# An antibody Fv against a GYD domain-containing protein

The surface that this antibody Fv covered on the GYD domain-containing protein ran from an exposed helix and its glycine-rich turn, across neighboring strands, to an acidic loop and the N-terminus.

Target sequence: MPRYIVTGCYTPSAMKAMIESPGDREAAARAIVEAAGGALESYYLTTGDSDFAIQVTIDDASSLLAGLLATGASGTVSNLKTVRAFTSDEFTAMQKKAGGIAKSYKAPGN

Starting Fv: VH: QITLKESGPTLVKPTQTLTLTCTFSGFSLNAKNYSVSWIRQPPGKALEWLALIFPTDPKLNNPSLKSRLTVTKDTSKNQVVLTMTNMDPVDTATYYCARRDYSKDKIYWGQGTLVTVSS VL: DIQMTQSPSSLSTSVGDRVTITCRASQGISTSLAWYQQKPGKAPKLLIYEASILHSGVASRFSGSGSGTDFTFTISSLQPEDVATYFCQQSFGLSRTFGQGTKLEIK

The predicted pose of the binder on its target:
């Protein structure tokens, strides 16, 4: 199943709201991801350049984009970045495919 | 071991409401990272997706059937229920429930139940 | 609503032959396409997702390709255990639609 890692920042107004009314931000993220047709595998609050990192599994990238757009439009988050991610087992299968491609590349002209 | 079993009437008259129940064993509906789908297959025809439901209760319904479908979850009974109104003979099909595990990348299917719609 | 047109409806061929099945979407679906194998009396088994990625534990003789509207499923060398009905399924956006299926038999 397609996996993505999403990072982003909470806006100053969102952080103020969380101080005034603390809540479960993982549960909130899960509800949005599920409304987009996906599953939230993990949620972490992070330090550094981003405030959170989540892992999402979703069949369709445009549905992920719709969920990101809705979240961004709420004014809660900014600087959203999304990368397509693969498991170690998936990468092992891709290595086998790459071996076959490499043989074809070397084979042509001989 | 995770199992799913569809239950409900096997014969329904036109215009009646069909209610099908999917009962889970070896798996709790209070878990995370899954979805449950209802899918049907008319005899000799393609599979048709009907609906799915997530742990926090978002639902996705087939747009062509949206007004006829309701999917609910009863976590205390470990059941997912499909309700389909105004049944017609074209709705005769084998009805399946299926659970998708997003963490393990697996799909568990029920055996299916044949529902015949006739007078 | 996205319709999936699968071709051929049935195919009879010999062990060791290359098998090709196609699906066409009524609109662009990017790579949001899966291929399933269904044997009589059994639940469908996922073979390929995202048009070309083999599901875990699936034999390397199975492959998929395509994007947009035109998709191809291939068995490089047909084995006796590959006798089944094969379906494509799109998962673009919030809808899910199956092809009508291809029944594969051995001569």
């Amino acid at each position: 199943m397609p996996r993505y890692i999403v990072t982003g920042c909470y806006t100053p107004s969102a952080m103020k709201a969380m101080i005034e009314s603390p809540g479960d931000r993982e549960a909130a993220a899960r509800a949005i991801v599920e409304a987009a047709g996906g599953a939230l595998e993990s949620y972490y609050l992070t330090t550094g350049d981003s405030d959170f990192a989540i892992q999402v599994t979703i069949d369709d990238a445009s549905s992920l984009l719709a969920g990101l757009l809705a979240t961004g439009a709420s004014g809660t988050v900014s600087n959203l970045k999304t990368v397509r991610a693969f498991t170690s087992d998936e990468f092992t299968a891709m290595q086998k495919k790459a071996g076959g491609i490499a043989k074809s590349y070397k084979a042509p002209g001989n | 071991q995770i199992t799913l079993k569809e239950s409900g009437p096997t014969l329904v008259k036109p215009t009646q409401t069909l209610t099908l129940t999917c009962t889970f064993s070896g798996f709790s509906l209070n878990a995370k990272n899954y979805s449950v789908s209802w899918i049907r297959q008319p005899p000799g025809k393609a599979l048709e997706w009907l609906a799915l439901i997530f742990p926090t209760d978002p639902k996705l319904n087939n747009p062509s059937l949206k007004s006829r479908l309701t999917v609910t979850k009863d976590t205390s009974k470990n059941q997912v229920v499909l309700t389909m109104t105004n049944m017609d003979p074209v709705d005769t099909a084998t009805y399946y429930c299926a659970r998708r595990d997003y963490s393990k990348d697996k799909i568990y299917w029920g055996q299916g139940t044949l529902v015949t719609v006739s007078s | 609503d996205i319709q999936m047109t699968q071709s051929p409806s049935s195919l009879s061929t010999s062990v060791g032959d290359r098998v090709t099945i196609t699906c066409r979407a009524s609109q662009g679906i990017s790579t949001s396409l899966a291929w399933y194998q269904q044997k009589p009396g059994k639940a469908p088994k996922l073979l390929i997702y995202e048009a070309s990625i083999l599901h875990s534990g699936v034999a390397s003789r199975f492959s998929g390709s395509g994007s947009g509207t035109d998709f191809t499923f291939t068995i490089s060398s047909l084995q006796p255990e590959d006798v089944a009905t094969y379906f494509c399924q799109q998962s673009f956006g919030l809808s899910r639609t199956f092809g009508q299926g291809t029944k594969l038999e051995i001569k």

Residues were numbered sequentially along each chain, not by an antibody convention, and those marked VH or VL belong to the binder. Each variant was built on and compared with the baseline, the best design up to that point. All structures, and all verdicts on whether a change strengthened, weakened or maintained binding, came from computation rather than measurement.

## The strands and the exposed helix

VH Y102H/VL G93K was computed to be strongly unfavorable. In the baseline, VH Tyr102 lay against target Met1, Ala39 and Thr57, while the backbone of VL Gly93 hydrogen-bonded to target Asp60 and Ser63. The variant could not be placed reliably, and the effects of the smaller ring and the added lysine could not be separated.

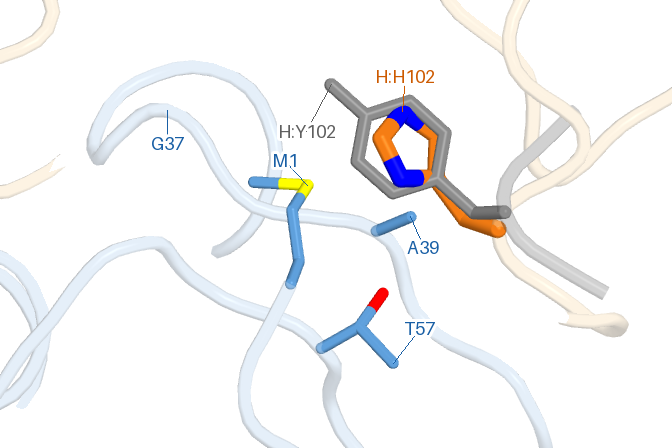
VH Y102H is shown with the old side chain in gray, the new one in orange, and target Met1, Gly37, Ala39 and Thr57 in blue. These views use one predicted model apiece and draw its polar contacts as dashes; some don't hold up in repeat predictions, and the text doesn't count them.

The computation found VH P58V favorable, making it the new baseline. Proline had rested on target Glu34 and Ala35, whereas valine touched only Glu34. Elsewhere, the VH Ser103 backbone gained a hydrogen bond to target Arg3 and VL Leu94 met target Ala36, although VH Pro55 left Glu34 and VL Arg96 lost its salt bridge to target Asp59. Removing proline's backbone constraint may have let the Fv settle differently.

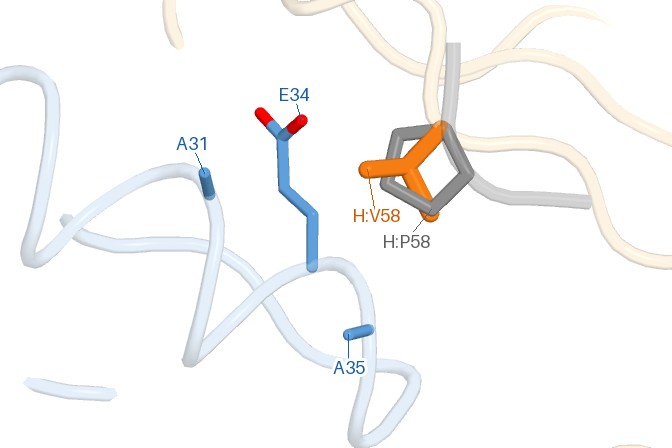
VH P58V is shown beside target Ala31, Glu34 and Ala35.

For VH V58L/L60I, the computed result was strongly unfavorable. VH Val58 had packed against target Glu34, and VH Leu60 had only grazed target Gly37. Both replacements stayed hydrophobic, yet no dependable binding mode emerged, suggesting that shape mattered at one or both sites.

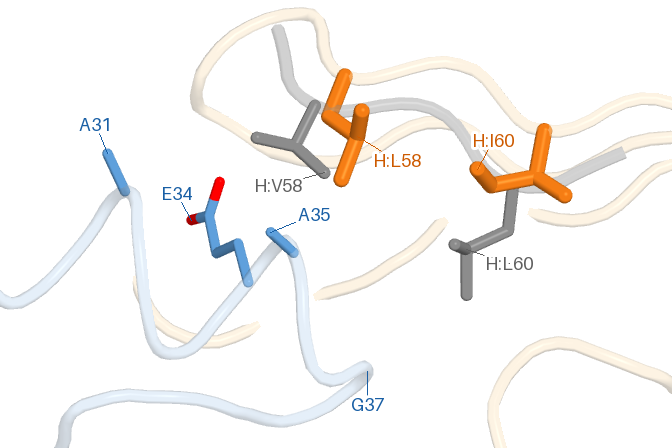
VH V58L/L60I appears with target Ala31, Glu34, Ala35 and Gly37.

VH T56R was also computed to be highly unfavorable. Threonine had lain against target Arg30 and Glu34, hydrogen-bonding to the glutamate through both backbone and hydroxyl. The variant had no convincing placement, perhaps because arginine was too long for this close approach and brought positive charge near Arg30.

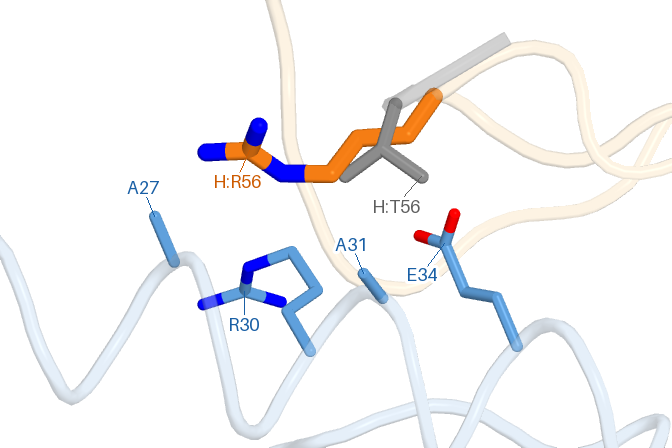
VH T56R is drawn with target Ala27, Arg30, Ala31 and Glu34.

A large unfavorable effect was computed for VH Y102L. Tyrosine's packing against target Met1, Ala39 and Thr57 gave way to an uncertain complex. Hydrophobic character alone apparently could not replace the broad, flat phenol ring.

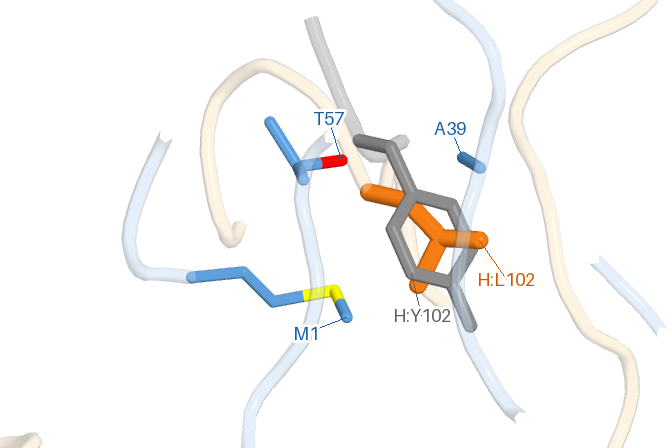
VH Y102L is shown among target Met1, Ala39 and Thr57.

VH T56S/V58I was computed to be favorable, and both changes were carried forward. VH Ser56 gave up threonine's packing but kept the hydrogen bonds to target Glu34, while VH Ile58 reached target Ala35 as well as Glu34. VH Asn33 also came to rest on target Glu41 and bonded to its backbone. This comparison alone could credit neither change.

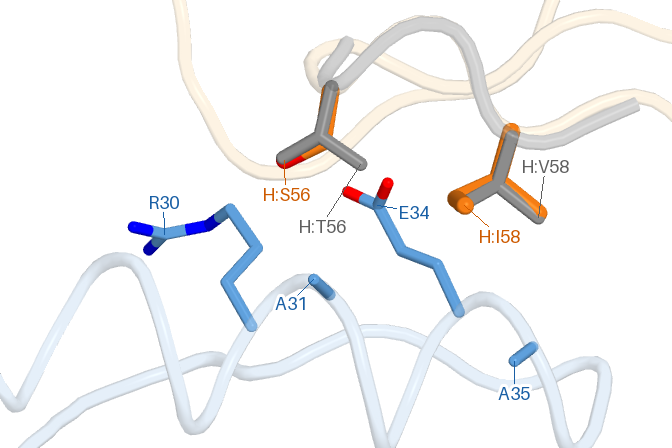
VH T56S/V58I appears beside target Arg30, Ala31, Glu34 and Ala35.

## The helix and the N-terminal region

VH I58M/R100Y came out of the computation as strongly unfavorable. VH Met58 retained the helix contacts and VH Tyr100 still touched target Met1, but the arginine's salt bridge to target Asp59 was gone. VH Asp105 also stopped packing against Met1. The lost charge pair was a plausible cause, though the methionine may have contributed.

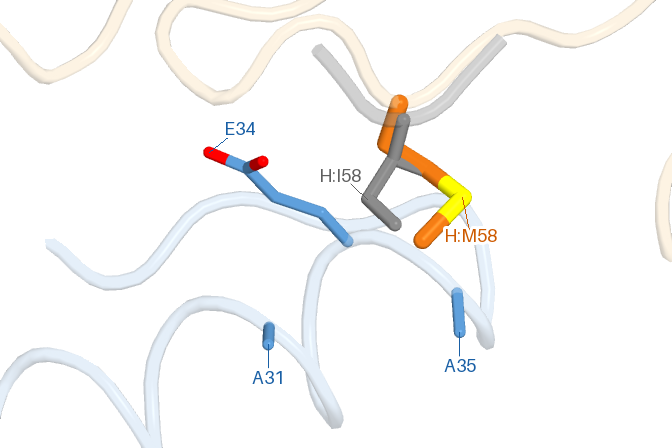
VH I58M is shown with target Ala31, Glu34 and Ala35.

The reversal VH S56T was computed to be unfavorable. Threonine regained its packing against target Arg30 and Glu34 and kept its hydrogen bonds, but VH Asn33 lost its bond to the backbone of target Glu41. This variant isolated a preference for serine alongside VH Ile58, possibly because the extra methyl group shifted the neighboring loop.

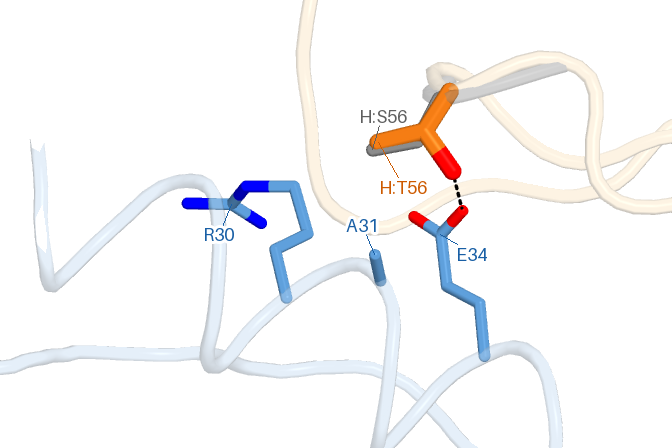
VH S56T is drawn beside target Arg30, Ala31 and Glu34.

With VH F54P/VL Y49N, the prediction was sharply unfavorable. VH Phe54 had covered target Glu34, Gly37 and Gly38, while the framework residue VL Tyr49 had contacted target Met1, Pro2 and Glu90, hydrogen-bonding to the last. Without both rings the Fv found no reliable position, and neither loss could be singled out.

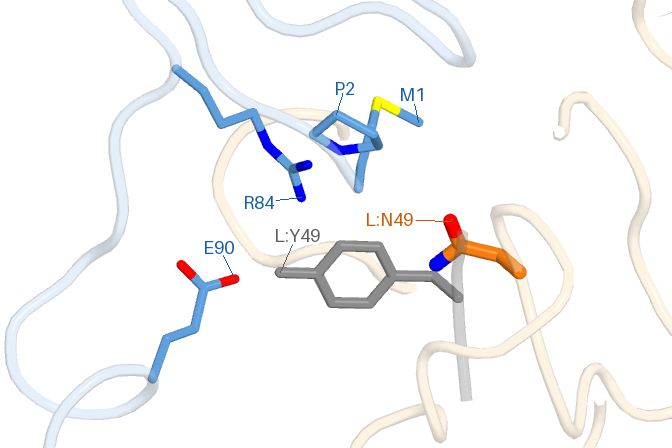
VL Y49N appears with target Met1, Pro2, Arg84 and Glu90.

## The acidic loop and the glycine-rich turn

VL S32V/I53F was computed to be favorable and became the baseline. VL Ser32 had hydrogen-bonded to target Asp60 and the Asp59 backbone, and valine packed against both residues instead. VL Ile53 had merely brushed target Arg84 and Phe86, whereas phenylalanine settled against Phe86. Aromatic contact, the exchange of polar bonds for packing, or both could have supplied the gain.

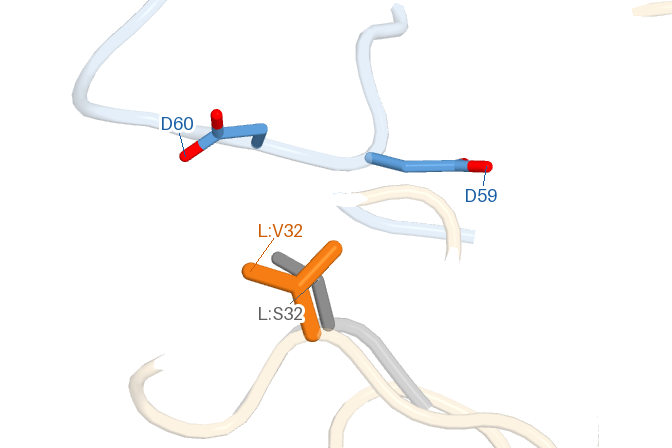
VL S32V is shown beside target Asp59 and Asp60.

The computed effect of VL G93E was strongly unfavorable. Glycine's backbone bond to target Asp60 disappeared, and glutamate made no lasting contact. VH Ile58 also lost target Ala35, and VL Leu94 lost target Ala36. A side chain may have disturbed the loop's fit, with charge repulsion a possible added cost.

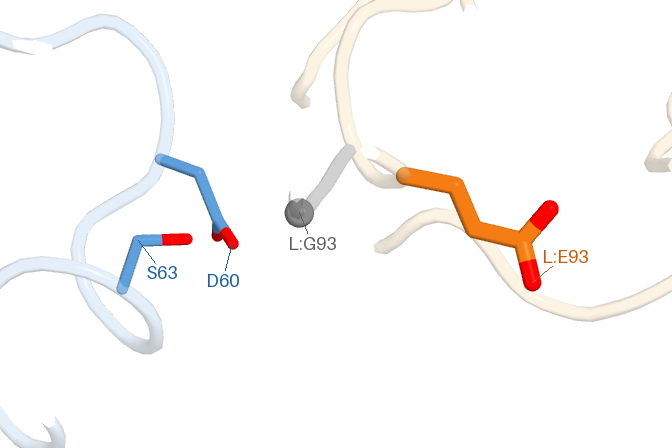
VL G93E is drawn with target Asp60 and Ser63.

VH N33R/F54T was unfavorable in the computation. Where VH Asn33 had by then only touched target Glu41, arginine added a salt bridge and a bond to its backbone. VH Thr54 hydrogen-bonded to target Glu34 but left Gly37 and Gly38 uncovered, and VH Tyr102 traded a backbone bond to target Arg3 for contact with Met1. The new polar interactions, which compete with water, may not have repaid the loss of a ring lying over the glycines.

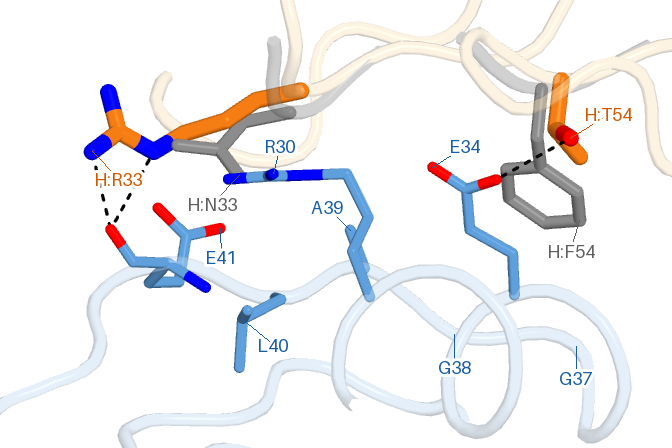
VH N33R/F54T appears with target residues including Glu34, Gly37, Gly38 and Glu41.

## The end of the helix and the CDR-L3 edge

VH I58R was computed to be markedly unfavorable. Arginine still lay against target Glu34 and Ala35, but VH Ser56 lost its backbone bond to Glu34, VH Phe54 left target Gly38, and VL Leu94 left target Ala36. The long, charged side chain appeared to fit only at its neighbors' expense.

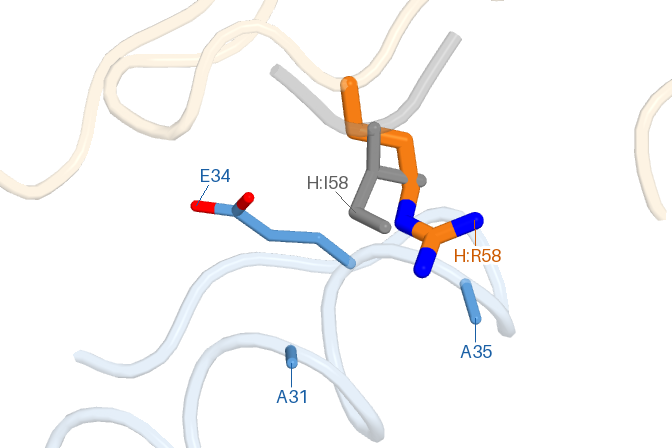
VH I58R is shown beside target Ala31, Glu34 and Ala35.

Computation rated VH S56N/VL G93S strongly unfavorable. In the baseline, VH Ser56 had bonded to target Glu34 and VL Gly93 to target Asp60. Modest enlargement at both sites left no trustworthy model of the complex, and either change could have been responsible.

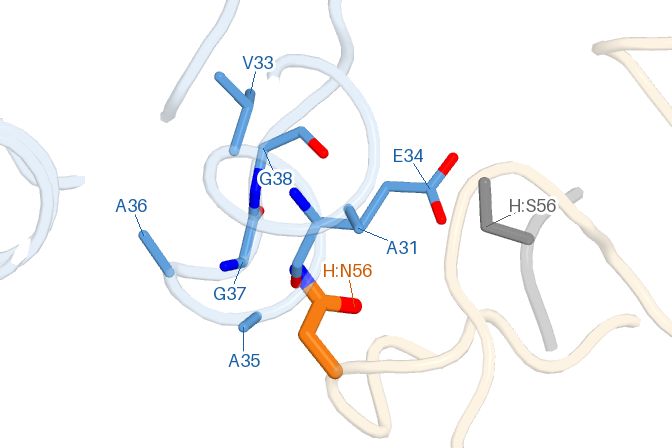
VH S56N, with the variant laid onto the baseline's pose, is shown near target Ala31 and Val33 through Gly38.

VL G93Q, too, was computed to be highly unfavorable. The backbone bond to target Asp60 vanished with nothing stable in its place, and VH Phe54 and VL Leu94 lost target Gly38 and Ala36, respectively. Because neutral glutamine behaved much like glutamate, bulk or backbone geometry seemed a better explanation than charge.

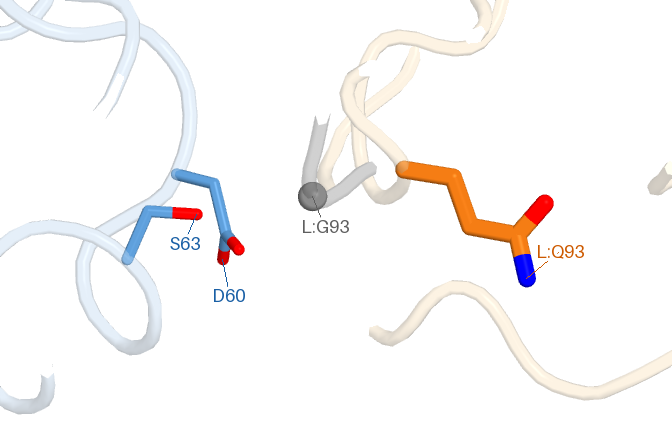
VL G93Q appears beside target Asp60 and Ser63.

An unfavorable result was computed for VH I58H. Histidine touched target Glu34 and Ala35 just as isoleucine had, so the contacts did not explain the difference.

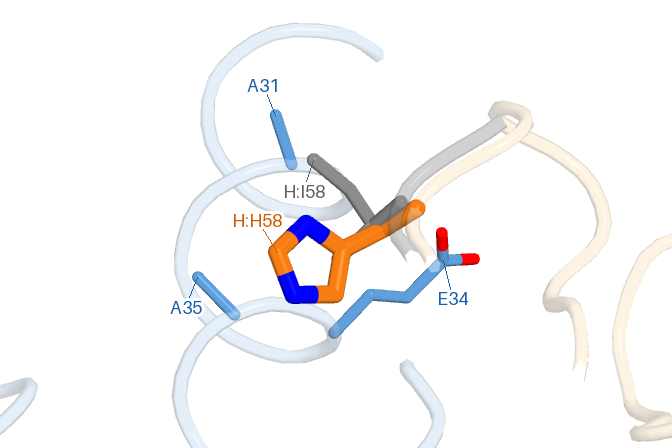
VH I58H is drawn with target Ala31, Glu34 and Ala35.

## The interface as a whole

The best design carried VH T56S/P58I and VL S32V/I53F. It was computed to be far more favorable than the starting Fv, with moderate confidence in the modelled interface.

Final Fv: VH: QITLKESGPTLVKPTQTLTLTCTFSGFSLNAKNYSVSWIRQPPGKALEWLALIFPSDIKLNNPSLKSRLTVTKDTSKNQVVLTMTNMDPVDTATYYCARRDYSKDKIYWGQGTLVTVSS VL: DIQMTQSPSSLSTSVGDRVTITCRASQGISTVLAWYQQKPGKAPKLLIYEASFLHSGVASRFSGSGSGTDFTFTISSLQPEDVATYFCQQSFGLSRTFGQGTKLEIK

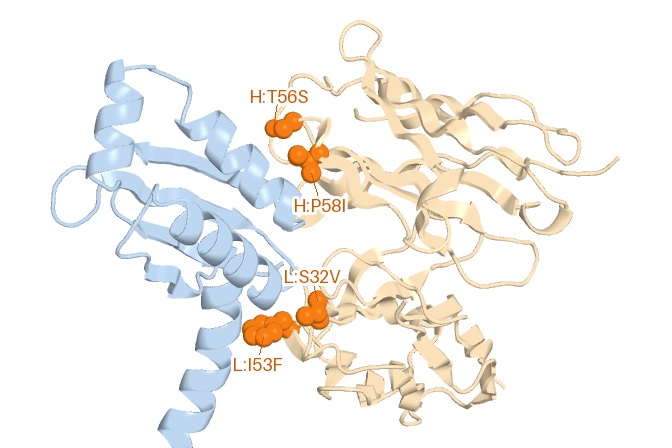
The final complex is shown with the target in pale blue, the binder in pale orange, and side chains that differ from the start as orange spheres.

Along the target helix, the predictions favored a small hydroxyl side chain, VH Ser56, bonded to target Glu34, and a beta-branched hydrophobic one, VH Ile58, against Glu34 and Ala35. They favored keeping VH Tyr102 over target Ala39 and Thr57, and VL Gly93 with its backbone bonded to target Asp60.

Support for other positions came only from paired changes. These pointed to an aromatic VH Phe54 over the glycine-rich turn, a positive VH Arg100 opposite target Asp59, and VL Tyr49 at the target's N-terminus, together with nonpolar VL Val32 on the acidic loop and VL Phe53 on target Phe86.

The predictions disfavored side chains larger than serine at VH 56, arginine or histidine at VH 58, leucine at VH 102, and every variant that replaced VL Gly93. Although this surface carried many charges, they favored close fit and preserved hydrogen bonds to target Glu34 and Asp60 over added charged groups.